Editing an antibody Fv against Haloredivivus NikR

The starting design is an antibody Fv that sits across a helix and a neighbouring strand of NikR, a CopG family transcriptional regulator from Haloredivivus sp.

Target, possibly a single domain of the protein: MSGLHQDLNDRDELRGEMNAVIVVRHPHKHEHGISEISHRFDDVVTTQLHSKLNSEKCLEVFHTNGSAEKIIEFYNQLEGSKHTESVNILPQNTP

Starting design: VH: EVQLVESGGGLVQPGGSLRLSCAASGFTIRNNGMHWVRQAPGKGLEWVASIIPAFGKTSYADSVKGRFTISADTSKNTAYLQMNSLRAEDTAVYYCARDLELRGVIIYALAYWGQGTLVTVSS VL: DIQMTQSPSSLSASVGDRVTITCRASQSEDGLPAWYQQKPGKAPKLLIYSKGRLHSGVPSRFSGSRSGTDFTLTISSLQPEDFATYYCQQGQFTTYAYTFGQGTKVEIK

The structures are computed, and every effect on binding is a prediction from how a model rates the interface, with nothing measured. Numbering runs sequentially along each chain. Binder residues are marked heavy-chain or light-chain, and all others belong to the target.

Heavy-chain CDR-H3 lies against Tyr75, Asn76 and Ile89, while heavy-chain Phe55 and Lys57 meet Glu69. Light-chain Leu32 and Phe93 cover the helix from Asn76 to Gly80, and light-chain Ser50, Lys51 and Arg53 make polar contacts around Glu79.

The first variant, light-chain F93I, scores above the starting design and becomes the running best. The CDR-L3 phenylalanine rests on Asn76, Gln77 and Gly80, and isoleucine keeps only the first two. Light-chain Asp30 now covers Gly80, while light-chain Glu29 loses its salt bridge to Lys82. A smaller hydrophobic side chain may let the neighbouring loop settle closer to the helix.

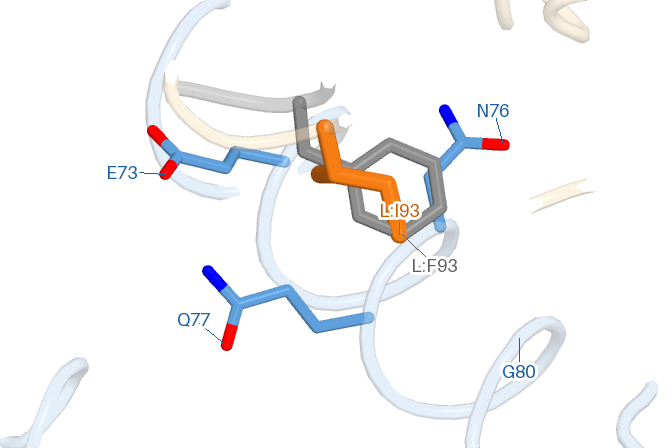
Light-chain F93I with target Glu73, Asn76, Gln77 and Gly80, showing the old side chain in gray, the new one in orange and the target in blue. In every panel, a dashed line is a polar contact in that particular model; the description keeps to bonds found in a majority of the models.

With light-chain S50D, computed binding goes down sharply, and the model cannot place the antibody with confidence. The CDR-L2 serine lies against Glu79 and hydrogen-bonds to it. Aspartate would replace that hydroxyl with a negative charge beside another negative charge, so repulsion is the likely cause.

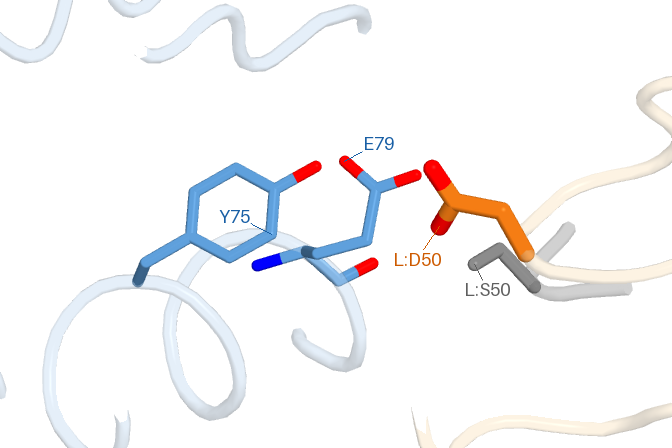
Light-chain S50D, laid onto the earlier design's pose, with target Tyr75 and Glu79.

Heavy-chain I106K is predicted to bind far more weakly and has no reliable pose. This CDR-H3 isoleucine hydrogen-bonds to Asn76 through its backbone, which lysine could also do in principle. The side chain may therefore matter for shaping the loop, or the site may accommodate a charge poorly.

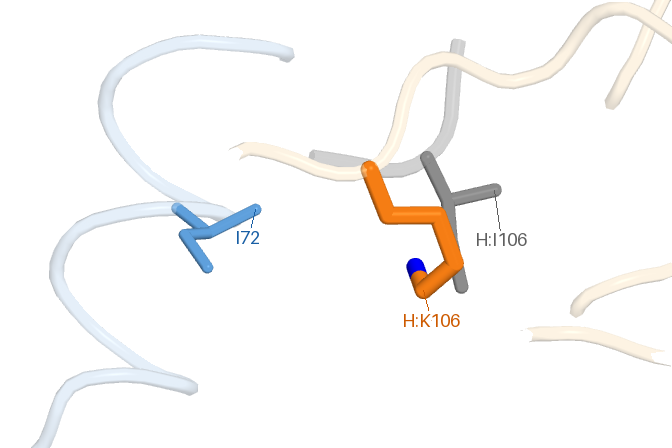
Heavy-chain I106K with target Ile72.

Pairing heavy-chain Y108T with light-chain L32F gives much lower predicted affinity and an uncertain placement. Both original residues touch Asn76, and the leucine also spans Glu79 and Gly80. A phenyl ring might crowd the helix, and threonine might be too short to reach it, but the two effects cannot be separated.

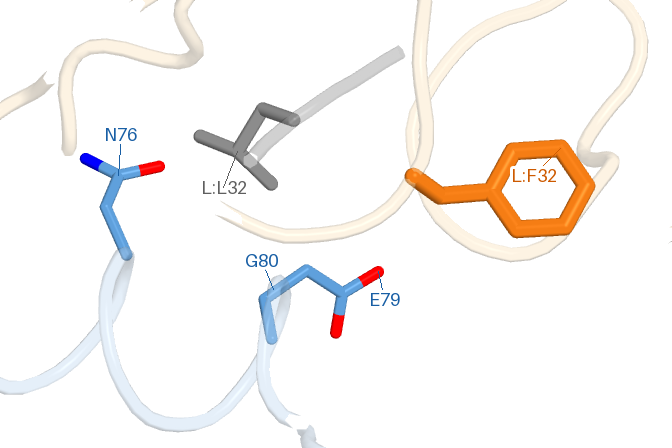
Light-chain L32F, laid onto the earlier design's pose, with target Asn76, Glu79 and Gly80.

Heavy-chain R30K scores about level with the running best and is not kept. The CDR-H1 arginine only grazes Glu13 and Leu14, and lysine only grazes Glu13. Exchanging one long, positive side chain for another at the rim seems to matter little.

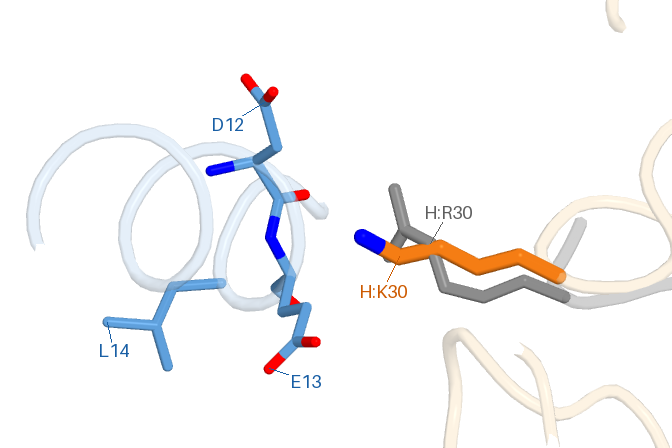
Heavy-chain R30K with target Asp12, Glu13 and Leu14.

For light-chain G31T/K51A, computed binding goes down steeply, with no dependable pose. The glycine just brushes Gly80, whereas the lysine hydrogen-bonds to the backbone of Ser81 and Thr84. An amino group suits the exposed carbonyls just past a helix end, and alanine cannot offer one. That makes light-chain K51A the natural suspect, though it is not tested alone.

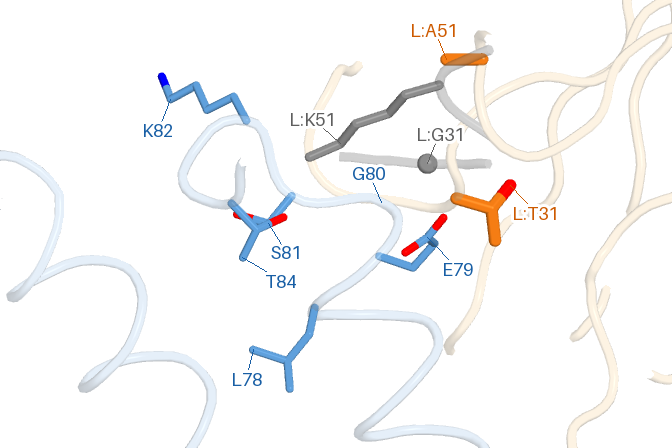
Light-chain G31T/K51A, laid onto the earlier design's pose, with target Leu78, Glu79, Gly80, Ser81, Lys82 and Thr84.

Light-chain D30Y scores below the running best. The CDR-L1 aspartate sits against Gly80 and Ser81, but tyrosine finds no lasting contact. Light-chain Lys51 picks up Glu85, apparently without making up the difference. The ring may be too bulky for this turn in the target.

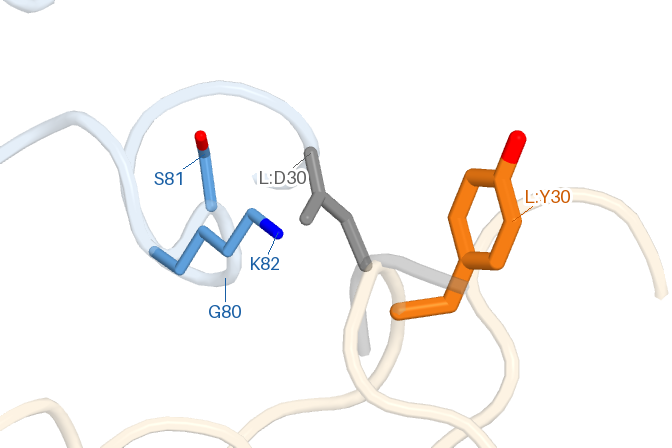
Light-chain D30Y with target Gly80, Ser81 and Lys82.

Predicted affinity is far lower for heavy-chain F55M with light-chain D30E. The CDR-H2 phenylalanine covers Ala68, Glu69 and Ile72, of which methionine retains only Glu69. The glutamate hardly reaches Gly80 and leaves Ser81, while light-chain Lys51 again meets Glu85. Both edits preserve the general chemistry yet thin the packing, which suggests that shape matters at one or both sites.

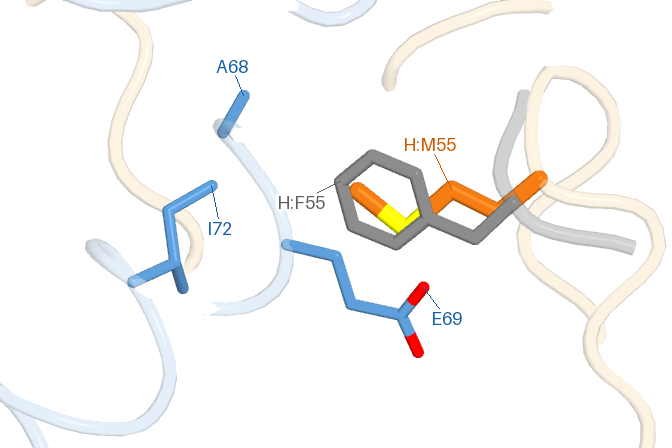
Heavy-chain F55M with target Ala68, Glu69 and Ile72.

Heavy-chain N31S/Y108L is predicted to bind much more tightly and becomes the running best. The asparagine's faint contact with Glu13 disappears, and leucine only skims Asn76 where tyrosine lay against it. Elsewhere, light-chain Arg66 gains Lys82 and light-chain Ile93 gains Glu73, while light-chain Asp30 leaves Gly80. The edited residues' own contacts do not explain the gain. Smaller side chains may let the Fv seat better, but neither edit can be credited individually.

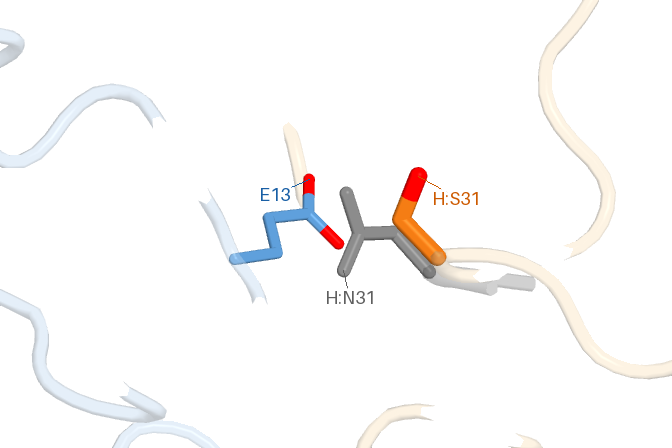
Heavy-chain N31S with target Glu13.

Next comes heavy-chain L102Y, and computed binding goes down. The CDR-H3 leucine has no persistent contact, whereas tyrosine reaches Tyr75 and Ile89, and heavy-chain Ser31 and Phe55 both gain Leu14. The contacts do not account for this result, a reminder that touching more of the target need not improve a design.

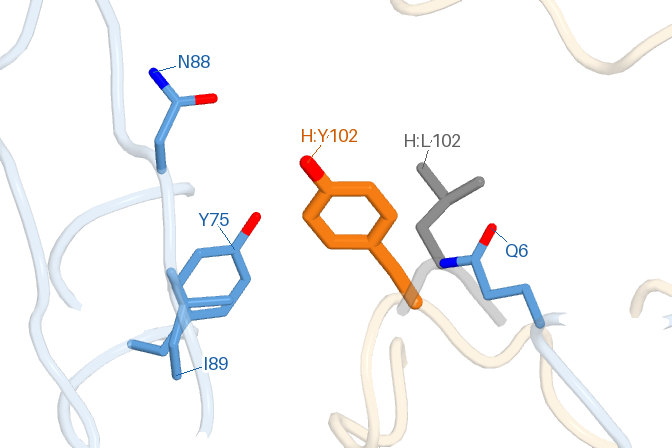
Heavy-chain L102Y with target Gln6, Tyr75, Asn88 and Ile89.

Heavy-chain S31I with light-chain S50E scores far below the running best, and its pose is unresolved. The heavy-chain serine has no firm contact to lose, though isoleucine adds bulk there. The light-chain edit again trades the hydroxyl that bonds to Glu79 for an acid. This fits the repulsion inferred for light-chain S50D, without excluding a cost from the isoleucine.

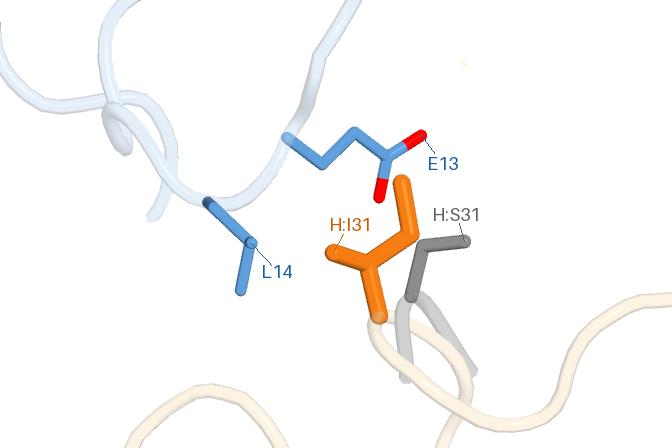
Heavy-chain S31I, laid onto the earlier design's pose, with target Glu13 and Leu14.

The heavy-chain F55N/I106L variant has much lower predicted affinity and cannot be placed reliably. Asparagine removes the ring that lies on Glu69, and leucine moves the branch point of the residue whose backbone holds Asn76. Lost packing, an altered loop shape or both could be responsible.

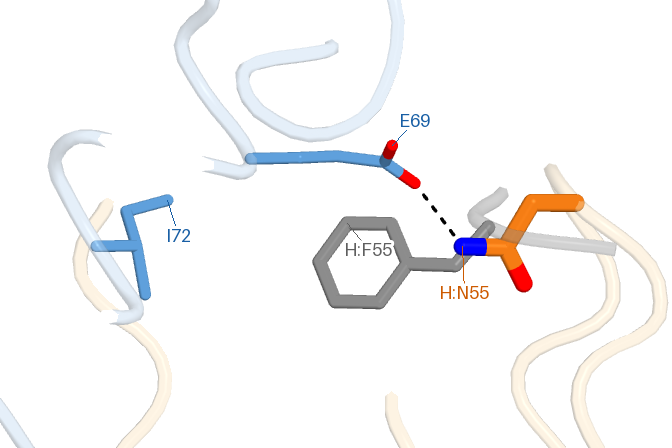
Heavy-chain F55N with target Glu69 and Ile72.

Computed binding also goes down a long way with heavy-chain S31Q/F55G, again without a trustworthy pose. Glutamine lengthens a residue that has no regular contact, and glycine removes the side chain covering Glu69. Each replacement of heavy-chain Phe55 accompanies a large predicted loss, which points toward a need for the ring, although each comes with a second edit.

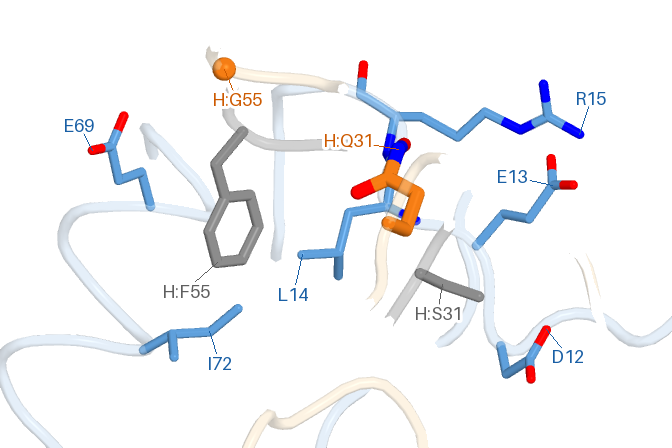
Heavy-chain S31Q/F55G with target Asp12, Glu13, Leu14, Arg15, Glu69 and Ile72.

Light-chain D30S is predicted to bind far more weakly. In the running best, the aspartate rests on Ser81 and hydrogen-bonds to the backbone of Lys82, while serine merely brushes Gly80. Light-chain Arg66 also loses Lys82, and light-chain Lys51 adds packing on Thr84. Taken with the tyrosine and glutamate variants, this suggests that the site favors both the length and the carboxylate of aspartate.

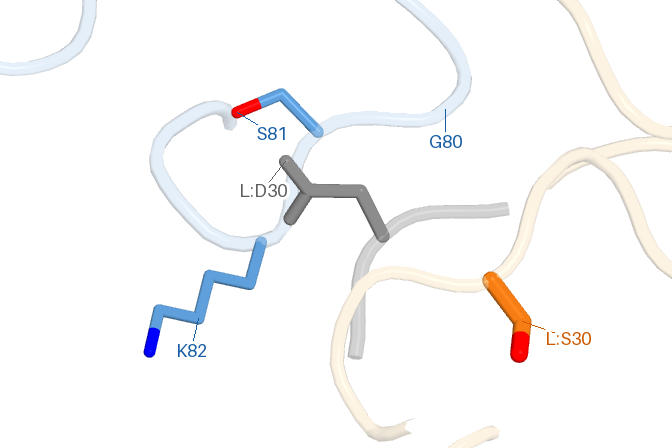
Light-chain D30S with target Gly80, Ser81 and Lys82.

Light-chain G31T, now on its own, scores above the running best and takes its place. The glycine's backbone hydrogen bond to Gly80 gives way to a slight touch, and light-chain Arg66 loses its packing on Lys82. These changes do not explain the gain, though threonine may help by stiffening CDR-L1. The result adds to the suspicion that light-chain K51A caused the earlier drop, with the caveat that the heavy chain has since changed.

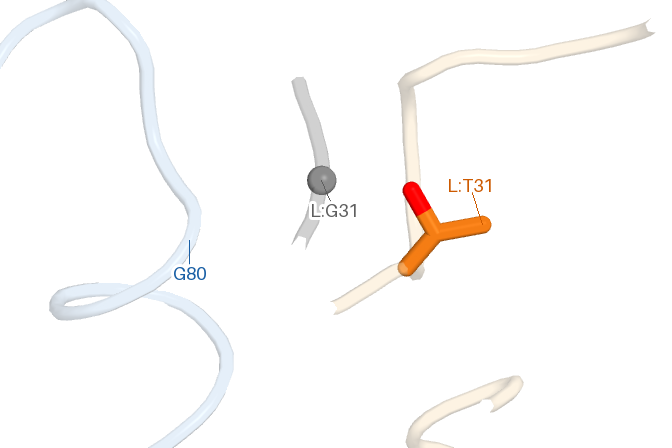
Light-chain G31T with target Gly80.

Predicted affinity is lower with heavy-chain R103L/G104S in CDR-H3. Leucine keeps the arginine's packing on Pro91. The glycine lightly touches Leu14, Met18 and Ile72, and serine exchanges Leu14 for Pro91. Heavy-chain Phe55 gains Ile72, but light-chain Leu32 loses Gly80. The loop may prefer glycine's flexibility, or arginine's charge may suit this acidic target.

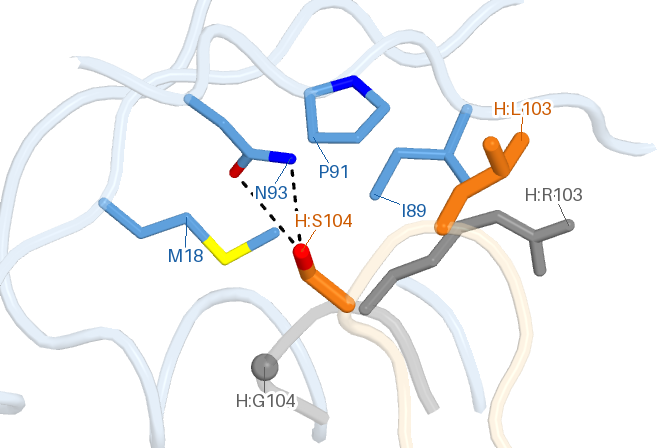
Heavy-chain R103L/G104S with target Met18, Ile89, Pro91 and Asn93.

Heavy-chain S31Y/I106L scores below the running best. By now the serine hydrogen-bonds to the backbone of Asp12 and lies against Glu13 and Leu14. Tyrosine gives these up to rest on Asp12 and Arg15, while leucine preserves the backbone bond to Asn76. Losing the serine's close fit is a plausible cause, but the leucine may contribute too.

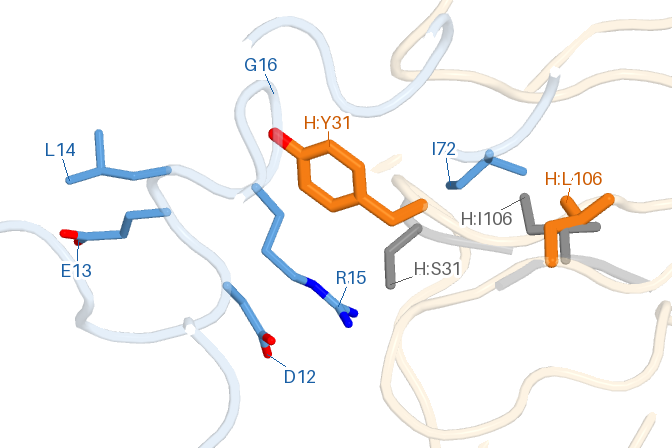
Heavy-chain S31Y/I106L with target Asp12, Glu13, Leu14, Arg15, Gly16 and Ile72.

The best design overall carries heavy-chain N31S/Y108L and light-chain G31T/F93I. It is predicted to bind much more tightly than the starting design, with a confidently modelled interface.

Final design: VH: EVQLVESGGGLVQPGGSLRLSCAASGFTIRSNGMHWVRQAPGKGLEWVASIIPAFGKTSYADSVKGRFTISADTSKNTAYLQMNSLRAEDTAVYYCARDLELRGVIILALAYWGQGTLVTVSS VL: DIQMTQSPSSLSASVGDRVTITCRASQSEDTLPAWYQQKPGKAPKLLIYSKGRLHSGVPSRFSGSRSGTDFTLTISSLQPEDFATYYCQQGQITTYAYTFGQGTKVEIK

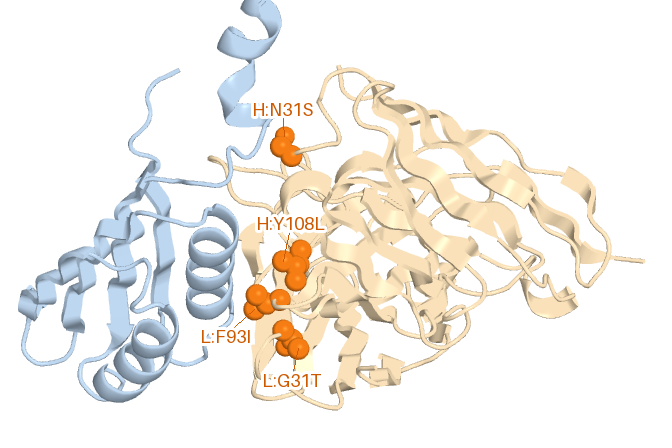
The whole final complex, with the target in pale blue, the binder in pale orange and side chains that differ from the start as orange spheres.

Around Glu79 and the end of its helix, the predictions favor hydrogen-bond donors and positive charge. Light-chain Ser50 bonds to Glu79, light-chain Arg53 forms a salt bridge with it and reaches the Val87 backbone, light-chain Lys51 holds Ser81 and Thr84, and light-chain Arg66 bonds to the Gly80 backbone. Beside them, the preferred residues are aspartate at light-chain 30, which ends up bonded to Gln77, and threonine at light-chain 31.

Along the helix and strand, the favored design uses moderately sized aliphatic residues: light-chain Leu32 and Ile93 around Asn76, heavy-chain Val105 on Tyr75 and Ile89, and heavy-chain Ile106 with its backbone bonded to Asn76. At the other end, it keeps the heavy-chain Phe55 ring on Leu14 and Glu69, the heavy-chain Lys57 salt bridge to Glu69, and a small heavy-chain Ser31 against Asp12 to Leu14. Heavy-chain Glu101 remains near the like-charged Asp12, a possible weakness that no variant tests.

The predictions argue against an acid at light-chain 50, lysine at heavy-chain 106, serine at light-chain 30, and tyrosine at light-chain 30 or heavy-chain 102. With less certainty, because the edits come in pairs, they also discourage replacing light-chain Lys51 or heavy-chain Phe55 and enlarging heavy-chain Ser31.